Designing a minibinder against a redoxin domain-containing protein from Prevotella

The target is a redoxin domain-containing protein from Prevotella, and the binder is a minibinder of 66 residues.

Target sequence: MKKTATICMTALVCLSAQTAKAQYKIEGSFKNIERKIHLVACTPNGLDTLASTFVDAKGHFAIKGKVSEPTAACIRVVDSSIRIPVILEKSTVHVDADLKDPMKYKISGGGKLQQLRNEFHNTELQIYTERDSAKAVIERDFGKEDFFAIAQIRALYDQYREKLDKAEDAFAKQHDNIVSASLLVWRVAELMKTKTLPARYEALGENARQTVPGRWLKPYSDQIACIIVGGTAPDLQMKTPDGSPISIYGIKAKAKILDFWASWCGPCRAESPNIMNVYKKYKDKGLEVIGISLDERAELWKKAIQHDSITWPQMSDLRGWNSIAAEKYRLVGIPQIYLLDENNRIVGEGLRGKEIEEAVAKLLGPAQ

Starting binder sequence: MKELARSLFNYFLNEFEKAKKNGSYSPEAKFILEMLKKLFEILKEAGDEENLEEDEEKLKEAEKYF

Co-folded model of the target and the binder:
Amino acid sequence: MKKTATICMTALVCLSAQTAKAQYKIEGSFKNIERKIHLVACTPNGLDTLASTFVDAKGHFAIKGKVSEPTAACIRVVDSSIRIPVILEKSTVHVDADLKDPMKYKISGGGKLQQLRNEFHNTELQIYTERDSAKAVIERDFGKEDFFAIAQIRALYDQYREKLDKAEDAFAKQHDNIVSASLLVWRVAELMKTKTLPARYEALGENARQTVPGRWLKPYSDQIACIIVGGTAPDLQMKTPDGSPISIYGIKAKAKILDFWASWCGPCRAESPNIMNVYKKYKDKGLEVIGISLDERAELWKKAIQHDSITWPQMSDLRGWNSIAAEKYRLVGIPQIYLLDENNRIVGEGLRGKEIEEAVAKLLGPAQ
Amino acid sequence: MKELARSLFNYFLNEFEKAKKNGSYSPEAKFILEMLKKLFEILKEAGDEENLEEDEEKLKEAEKYF
Repeated sequence: MKKTATICMTALVCLSAQTAKAQYKIEGSFKNIERKIHLVACTPNGLDTLASTFVDAKGHFAIKGKVSEPTAACIRVVDSSIRIPVILEKSTVHVDADLKDPMKYKISGGGKLQQLRNEFHNTELQIYTERDSAKAVIERDFGKEDFFAIAQIRALYDQYREKLDKAEDAFAKQHDNIVSASLLVWRVAELMKTKTLPARYEALGENARQTVPGRWLKPYSDQIACIIVGGTAPDLQMKTPDGSPISIYGIKAKAKILDFWASWCGPCRAESPNIMNVYKKYKDKGLEVIGISLDERAELWKKAIQHDSITWPQMSDLRGWNSIAAEKYRLVGIPQIYLLDENNRIVGEGLRGKEIEEAVAKLLGPAQ
Repeated sequence: MKELARSLFNYFLNEFEKAKKNGSYSPEAKFILEMLKKLFEILKEAGDEENLEEDEEKLKEAEKYF
């Protein structure tokens, strides 16, 4: 009687869970568009081109791929302003567009988030249709090249941009999700240019802010928030005319005027006598002035300081519009004059003429 | 007509103050100033006496910054 002992070695392999990616598909029917297109997505690593293809001679294209979560994206038609936002989900969307009427694109199919985005697009279309109808009336009544037509249309576009902004904020209040944040992503450059991004970002709900688009927007919003009234002004460290290091934060005062200027800037130089008068009046109340120059040539900078009898601290990196000052403060023009309190909070921005003394007096109390 | 020019002038004056916050030398602020100057001439030719002196002072002050 033989007993056979079988030794069974069982290796238990602990398999890690893998996140399943959802397949998306986009099918397009584009009229008057035989062009290259890009699908750009807002990902954790920033904006990324997921696909590029051509709209064929029959106006068709298709894109498919995979995403690990619902993803805000945009179809961009090369060499045009056509931008078609989409939400990539486990679904197929169908996009109908016409280059002759680019705002009247239609998306059908898609997941629940795309369907929600389509509801907002209906609101967009209503806003644009009302604007374009009003524009047509103005052009009919005055003529397209008439100055009054041009002026009214400029004001009309500003009015309807404000209407769109309000519609987006109302949508964000009702829908605390990725769709609301995505509305701002594709407008970020405009919202930074107008310095309205912080207010628009603040209108998002907490869940929308925690989405990939919401987190992507945050650093851009923070950059603008630091350079408007209520923000903490960015520090700058540069050199004095004699080469010594100096910084905004290194100068302690009850109030600080930041004067962004240059020797070649006539309007900046014209403001200096008024700044000197305010400085003399309020220095004993704790006012300092700090000149930040966008000069490139040290000799011209120093000559202007001497010629204008400037007596307050001066700094420059001598890089002109490539200066770290222009970058951190997003300068698009000079003069630019800020007033800071003792904690480097901005209490006045874009100050000129009598506004400078008025802001200083409001902060420090009137001079005698 | 002069009502329209007045409405546009007041509108663009407000827009000038917003653009000034980005720097008075900015291309946008300059463009708005040119709009205001044209609207002022229209108001002057239309005989809008109510605010012409104040309007002219505002334009002269704005021009100093360019």

The structures here are computed, not measured, and so is every effect on binding, which is a judgment drawn from how well a structure prediction model rates the interface.

The first variant carries N22Q, Y65E and F66V. In the starting design, the binder's N22, late in helix 1, hydrogen-bonds to the target's K195. Y65 in helix 3 packs against the target's R352, and F66, the last residue, only grazes P267. The variant is expected to be a stronger binder than the starting design, so all three mutations go into the new parent. Q22 keeps the hydrogen bond to K195, V66 still only grazes P267, and E65 now forms a salt bridge with R352. Elsewhere, the binder's K21 pairs with E355, replacing K20 in that role, and Y25 packs on W264 and forms a backbone-to-backbone hydrogen bond with I334. A likely contributor is the negative charge that E65 places against a positive arginine, though the three mutations are not tested apart.

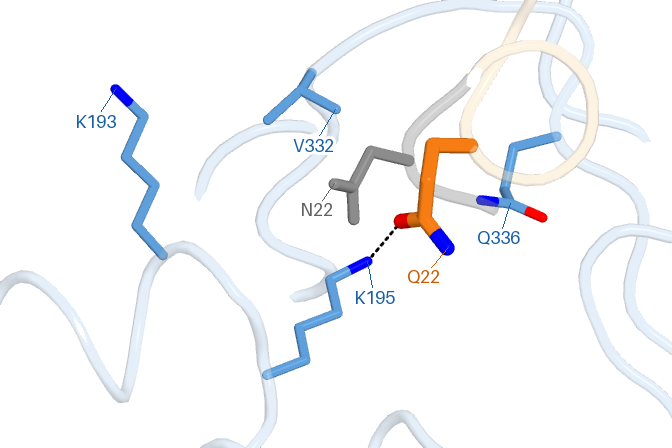
Close-up of N22Q with target residues K193, K195, V332 and Q336; the old side chain is gray, the new one orange and the target's residues blue. Only one of the repeated predictions is pictured each time, with dashes for its possible hydrogen bonds; the text goes by what most predictions agree on, which may be fewer bonds.

The next variant combines E15V, K20E and S26E. In the parent, E15 in helix 1 sits near the target's D158, a pairing of like charges. K20, further along the same helix, packs on R352, and S26, in the loop between helices 1 and 2, lies at the edge of V332 and G333. This variant is expected to be a much weaker binder, and the parent is unchanged. V15 and E26 make no steady contact with the target, while E20 has only a slight one with R352. Y25 also loses both its packing on W264 and its hydrogen bond with I334. Removing the like-charge pair at D158 does not rescue the variant, and the lost Y25 contacts may explain part of the drop.

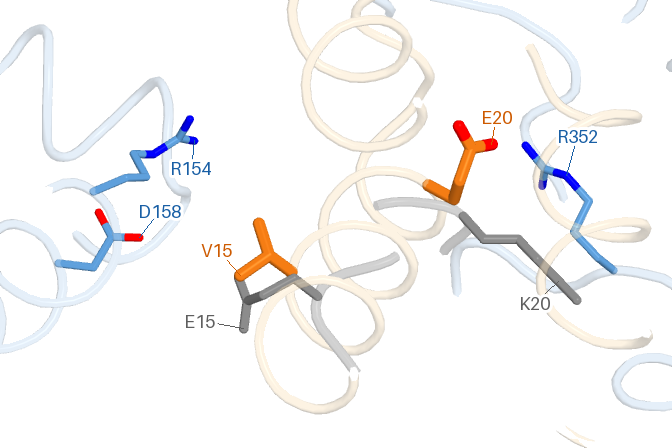
Close-up of K20E and E15V with target residues R154, D158 and R352.

Now take G23L, Y25W and F31L together. G23 is a loop residue lying lightly against the target's G333, I334 and P335. Y25, in the same loop, packs on W264 and shares a backbone hydrogen bond with I334, and F31 in helix 2 packs on R154. The three mutations together are expected to reduce affinity greatly, and the parent stays. The model does not settle on a binding pose, so there are no new contacts to read. One possible reason is size: leucine is far bulkier than glycine where the loop runs close to the target.

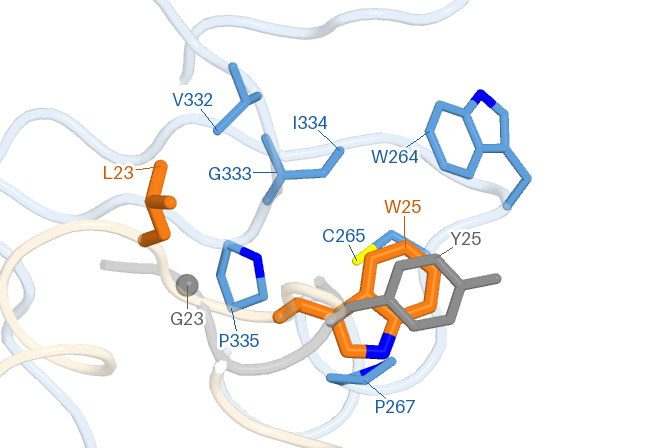
Close-up of Y25W and G23L with target residues W264, C265, P267, V332, G333, I334 and P335.

Another variant brings L8P, E15R and F31V. L8, in helix 1, packs on the target's F148, A151 and Q152. E15 is the glutamate near D158, and F31 is the phenylalanine on R154. Compared with the parent, this variant is expected to be a far weaker binder, and none of its mutations is kept. Again the predicted complex has no dependable pose. Proline fits poorly inside a helix, so L8P may disturb the helix that carries much of the interface. That would leave open whether an arginine facing D158 could help.

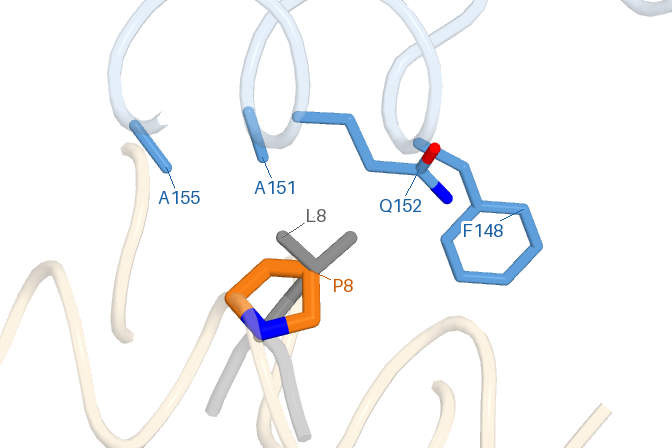
Close-up of L8P with target residues F148, A151, Q152 and A155.

The following variant has Q22T, E28W and K38L. Q22 hydrogen-bonds to K195, E28 in helix 2 forms a salt bridge with the target's R154, and K38, later in helix 2, packs on F147. Affinity is expected to fall sharply, and the parent carries on as before. No trustworthy placement of the binder emerges. Tryptophan has no charge to offer R154, which is a plausible part of the loss, but the other two mutations could matter as much.

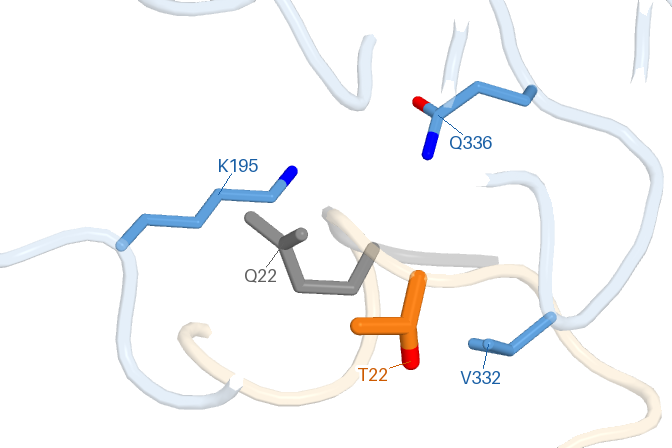
Close-up of Q22T with target residues K195, V332 and Q336.

G23L returns in the next variant, this time with K38R and L39I. G23 is the small loop residue beside G333, I334 and P335, while K38 and L39 are neighbors in helix 2 that both pack on F147. The result is expected to be a much weaker binder than the parent, which is retained. The binder's position is left uncertain. K38R and L39I are modest changes that keep charge and greasiness respectively, so the bulk added at G23 is the natural suspect, though not a proven one.

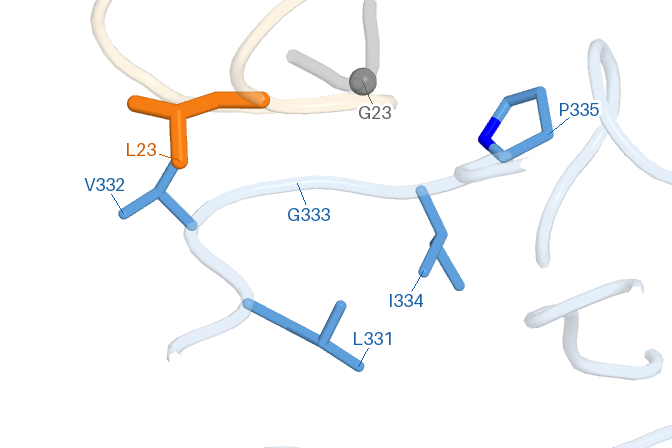
Close-up of G23L, with the variant laid onto the earlier design's pose, and target residues L331, V332, G333, I334 and P335.

The next set is L4K, N14D and I42L. L4, near the start of helix 1, packs on the target's F142, F148 and Q152. N14, in the middle of that helix, has no steady contact with the target, and I42 in helix 2 packs on F147 and F148. This variant is expected to enhance affinity over the parent, and all three mutations are carried forward. K4 still packs on F148 and Q152 but no longer on F142, L42 keeps F148 but gives up F147, and D14 remains without a steady contact. E15 gains a salt bridge with R154. The direct contacts at the mutated positions shrink slightly, so they do not explain the gain; the new salt bridge may contribute.

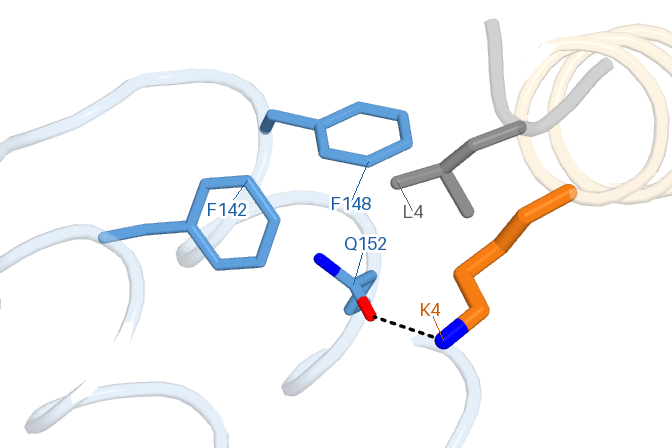
Close-up of L4K with target residues F142, F148 and Q152.

Against this new parent comes a variant with L8A, Y11T and S24N. L8 packs on F148, A151 and Q152. Y11, one helical turn on, packs on A155 and D158, and S24 in the loop hydrogen-bonds to R352. The combination is expected to be a far weaker binder, so the parent holds. The model cannot place the complex with confidence. L8A and Y11T both replace a large side chain with a small one, which probably strips packing from helix 1.

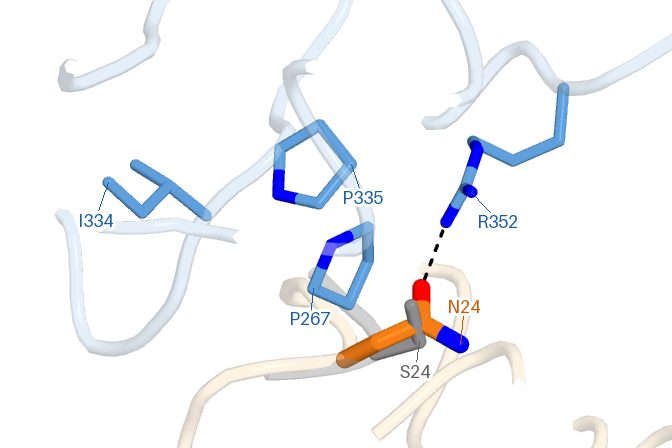
Close-up of S24N with target residues P267, I334, P335 and R352.

A5Q, E28D and L39V make up the next variant. A5 in helix 1 packs on F148, E28 holds its salt bridge with R154, and L39 now packs on both F147 and F148. Affinity is expected to drop heavily, and the parent is kept. No reliable contacts can be listed. E28D preserves the charge but shortens the side chain, while A5Q puts a larger, polar group against a phenylalanine; either could hurt, and the variant cannot say which does.

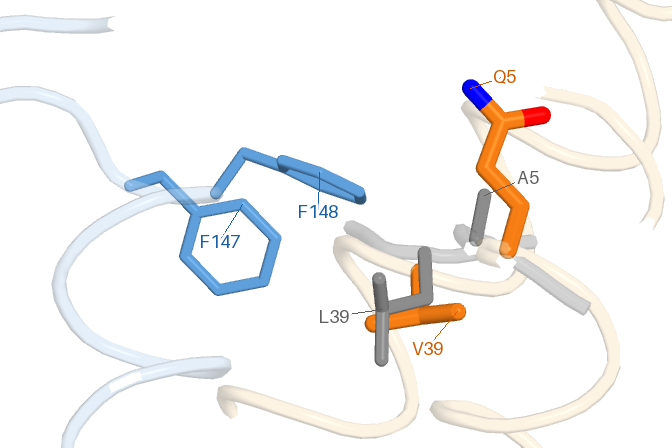
Close-up of L39V and A5Q with target residues F147 and F148.

Consider next F12L, Q22D and Y25F. F12 in helix 1 packs on the target's A151 and R154. Q22 now shares a backbone-to-backbone hydrogen bond with G333, and Y25 has its packing on W264 and its backbone hydrogen bond with I334. This variant is expected to bind much more weakly than the parent, which remains in place. The pose is once more unresolved. Y25F removes only a hydroxyl group and F12L keeps a greasy side chain, so the size of the loss is not readily explained by the contacts.

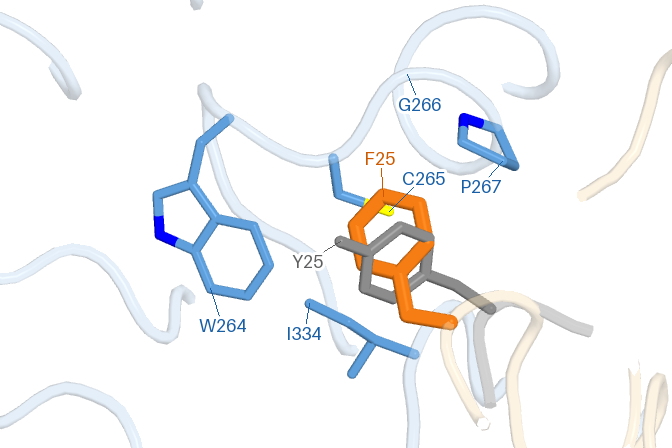
Close-up of Y25F with target residues W264, C265, G266, P267 and I334.

The variant with E28M, L39N and E65D touches three working contacts: the salt bridge from E28 to R154, the packing of L39 on F147 and F148, and the salt bridge from E65 to R352. It is expected to be a much weaker binder, and the parent does not change. The model offers no firm pose. L39N sets a polar side chain against two phenylalanines and E28M gives up a charge, so both are reasonable suspects.

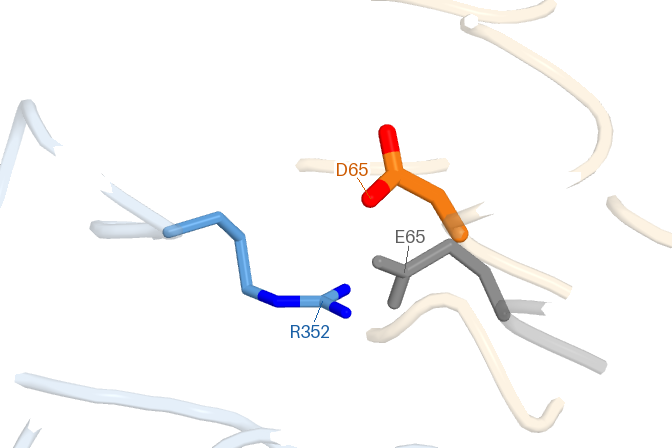
Close-up of E65D with target residue R352.

Next come F12S, S24V and L39F. F12 packs on A151 and R154, S24 hydrogen-bonds to R352, and L39 packs on F147 and F148. Together they are expected to reduce affinity by a wide margin, leaving the parent as it was. The interface is not confidently modelled. Serine is too small and polar to replace the packing of phenylalanine at position 12, and valine's side chain cannot hydrogen-bond to R352.

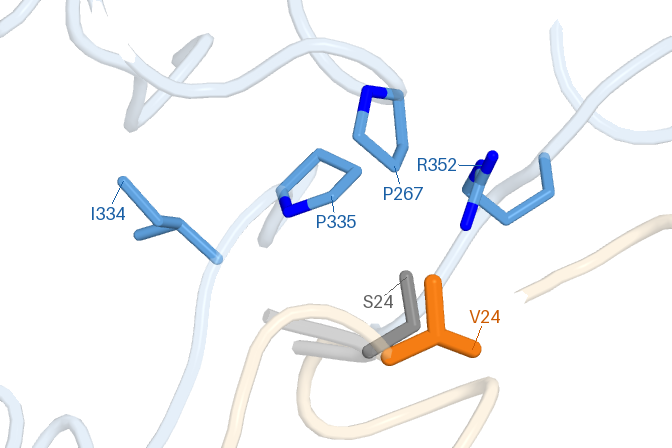
Close-up of S24V with target residues P267, I334, P335 and R352.

Another variant pairs Q22N, which restores the starting residue, with Y25Q and E65F. In the parent, Q22 has the backbone bond with G333, Y25 has W264 and I334, and E65 has its salt bridge with R352. The variant is expected to be a far weaker binder, and the parent is untouched. Here the contacts can be read. N22 hydrogen-bonds to K195, Q25 packs on P267 instead of W264, and F65 packs on R352 and makes a backbone hydrogen bond to it. K21 loses its salt bridge with E355, and E17 comes near that same glutamate. Losing two salt bridges and an aromatic contact is a fair explanation, though the shares are unknown.

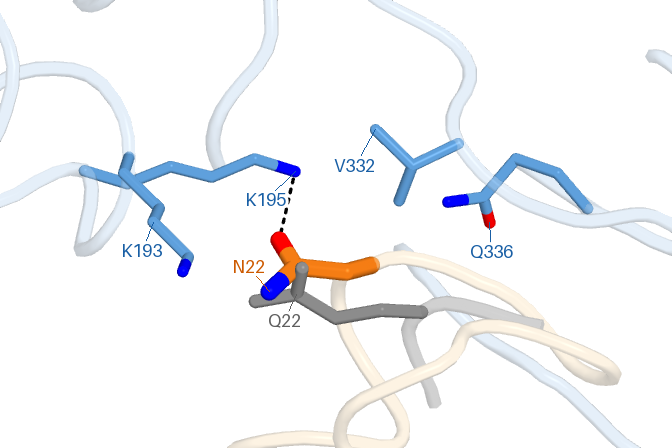
Close-up of Q22N with target residues K193, K195, V332 and Q336.

The variant after that has S24Q, I32R and E65L. S24 hydrogen-bonds to R352, I32 in helix 2 only brushes R154, and E65 pairs with R352. Affinity is expected to be much lower than the parent's, and the mutations are dropped. No pose stands out. I32R brings a positive charge toward R154 and E65L removes a negative one from R352, so both changes probably work against the charges on the target.

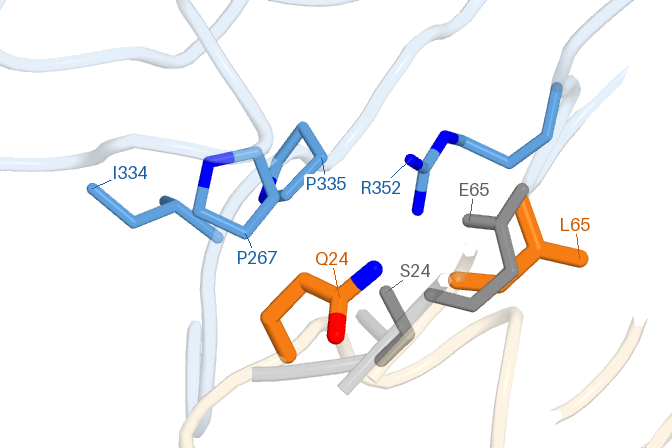
Close-up of S24Q and E65L with target residues P267, I334, P335 and R352.

The best design is therefore the parent that has stood since L4K, N14D and I42L joined N22Q, Y65E and F66V. With these six mutations, it is expected to be a much stronger binder than the starting design.

Final binder sequence: MKEKARSLFNYFLDEFEKAKKQGSYSPEAKFILEMLKKLFELLKEAGDEENLEEDEEKLKEAEKEV

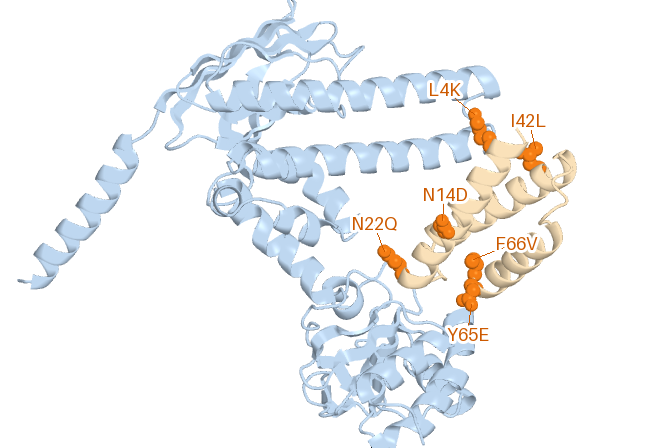
The whole final complex, with the target in pale blue, the binder in pale orange and the side chains that differ from the start as orange spheres.

What does this target want from a binder? The predictions favor a greasy face on helices 1 and 2 against the target's F147, F148 and A151. L8, F12 and L39 serve it, and every variant that changes them is predicted to be much weaker, always with other mutations present. Position 42 accepts leucine for isoleucine, and position 4, at the edge, accepts lysine. Around that patch, charges should oppose the target's: glutamates at 28 and 65 for R154 and R352, and a lysine at 21 for E355. In the loop, the predictions favor keeping G23 small, S24 able to hydrogen-bond to R352, and Y25 aromatic against W264, although tryptophan and phenylalanine at 25 also appear only in weaker variants. What to avoid is proline within helix 1, polar side chains facing the phenylalanines, bulk at G23 and positive charge near R154. Because mutations are always tested in threes, these remain working rules and not settled facts about single residues.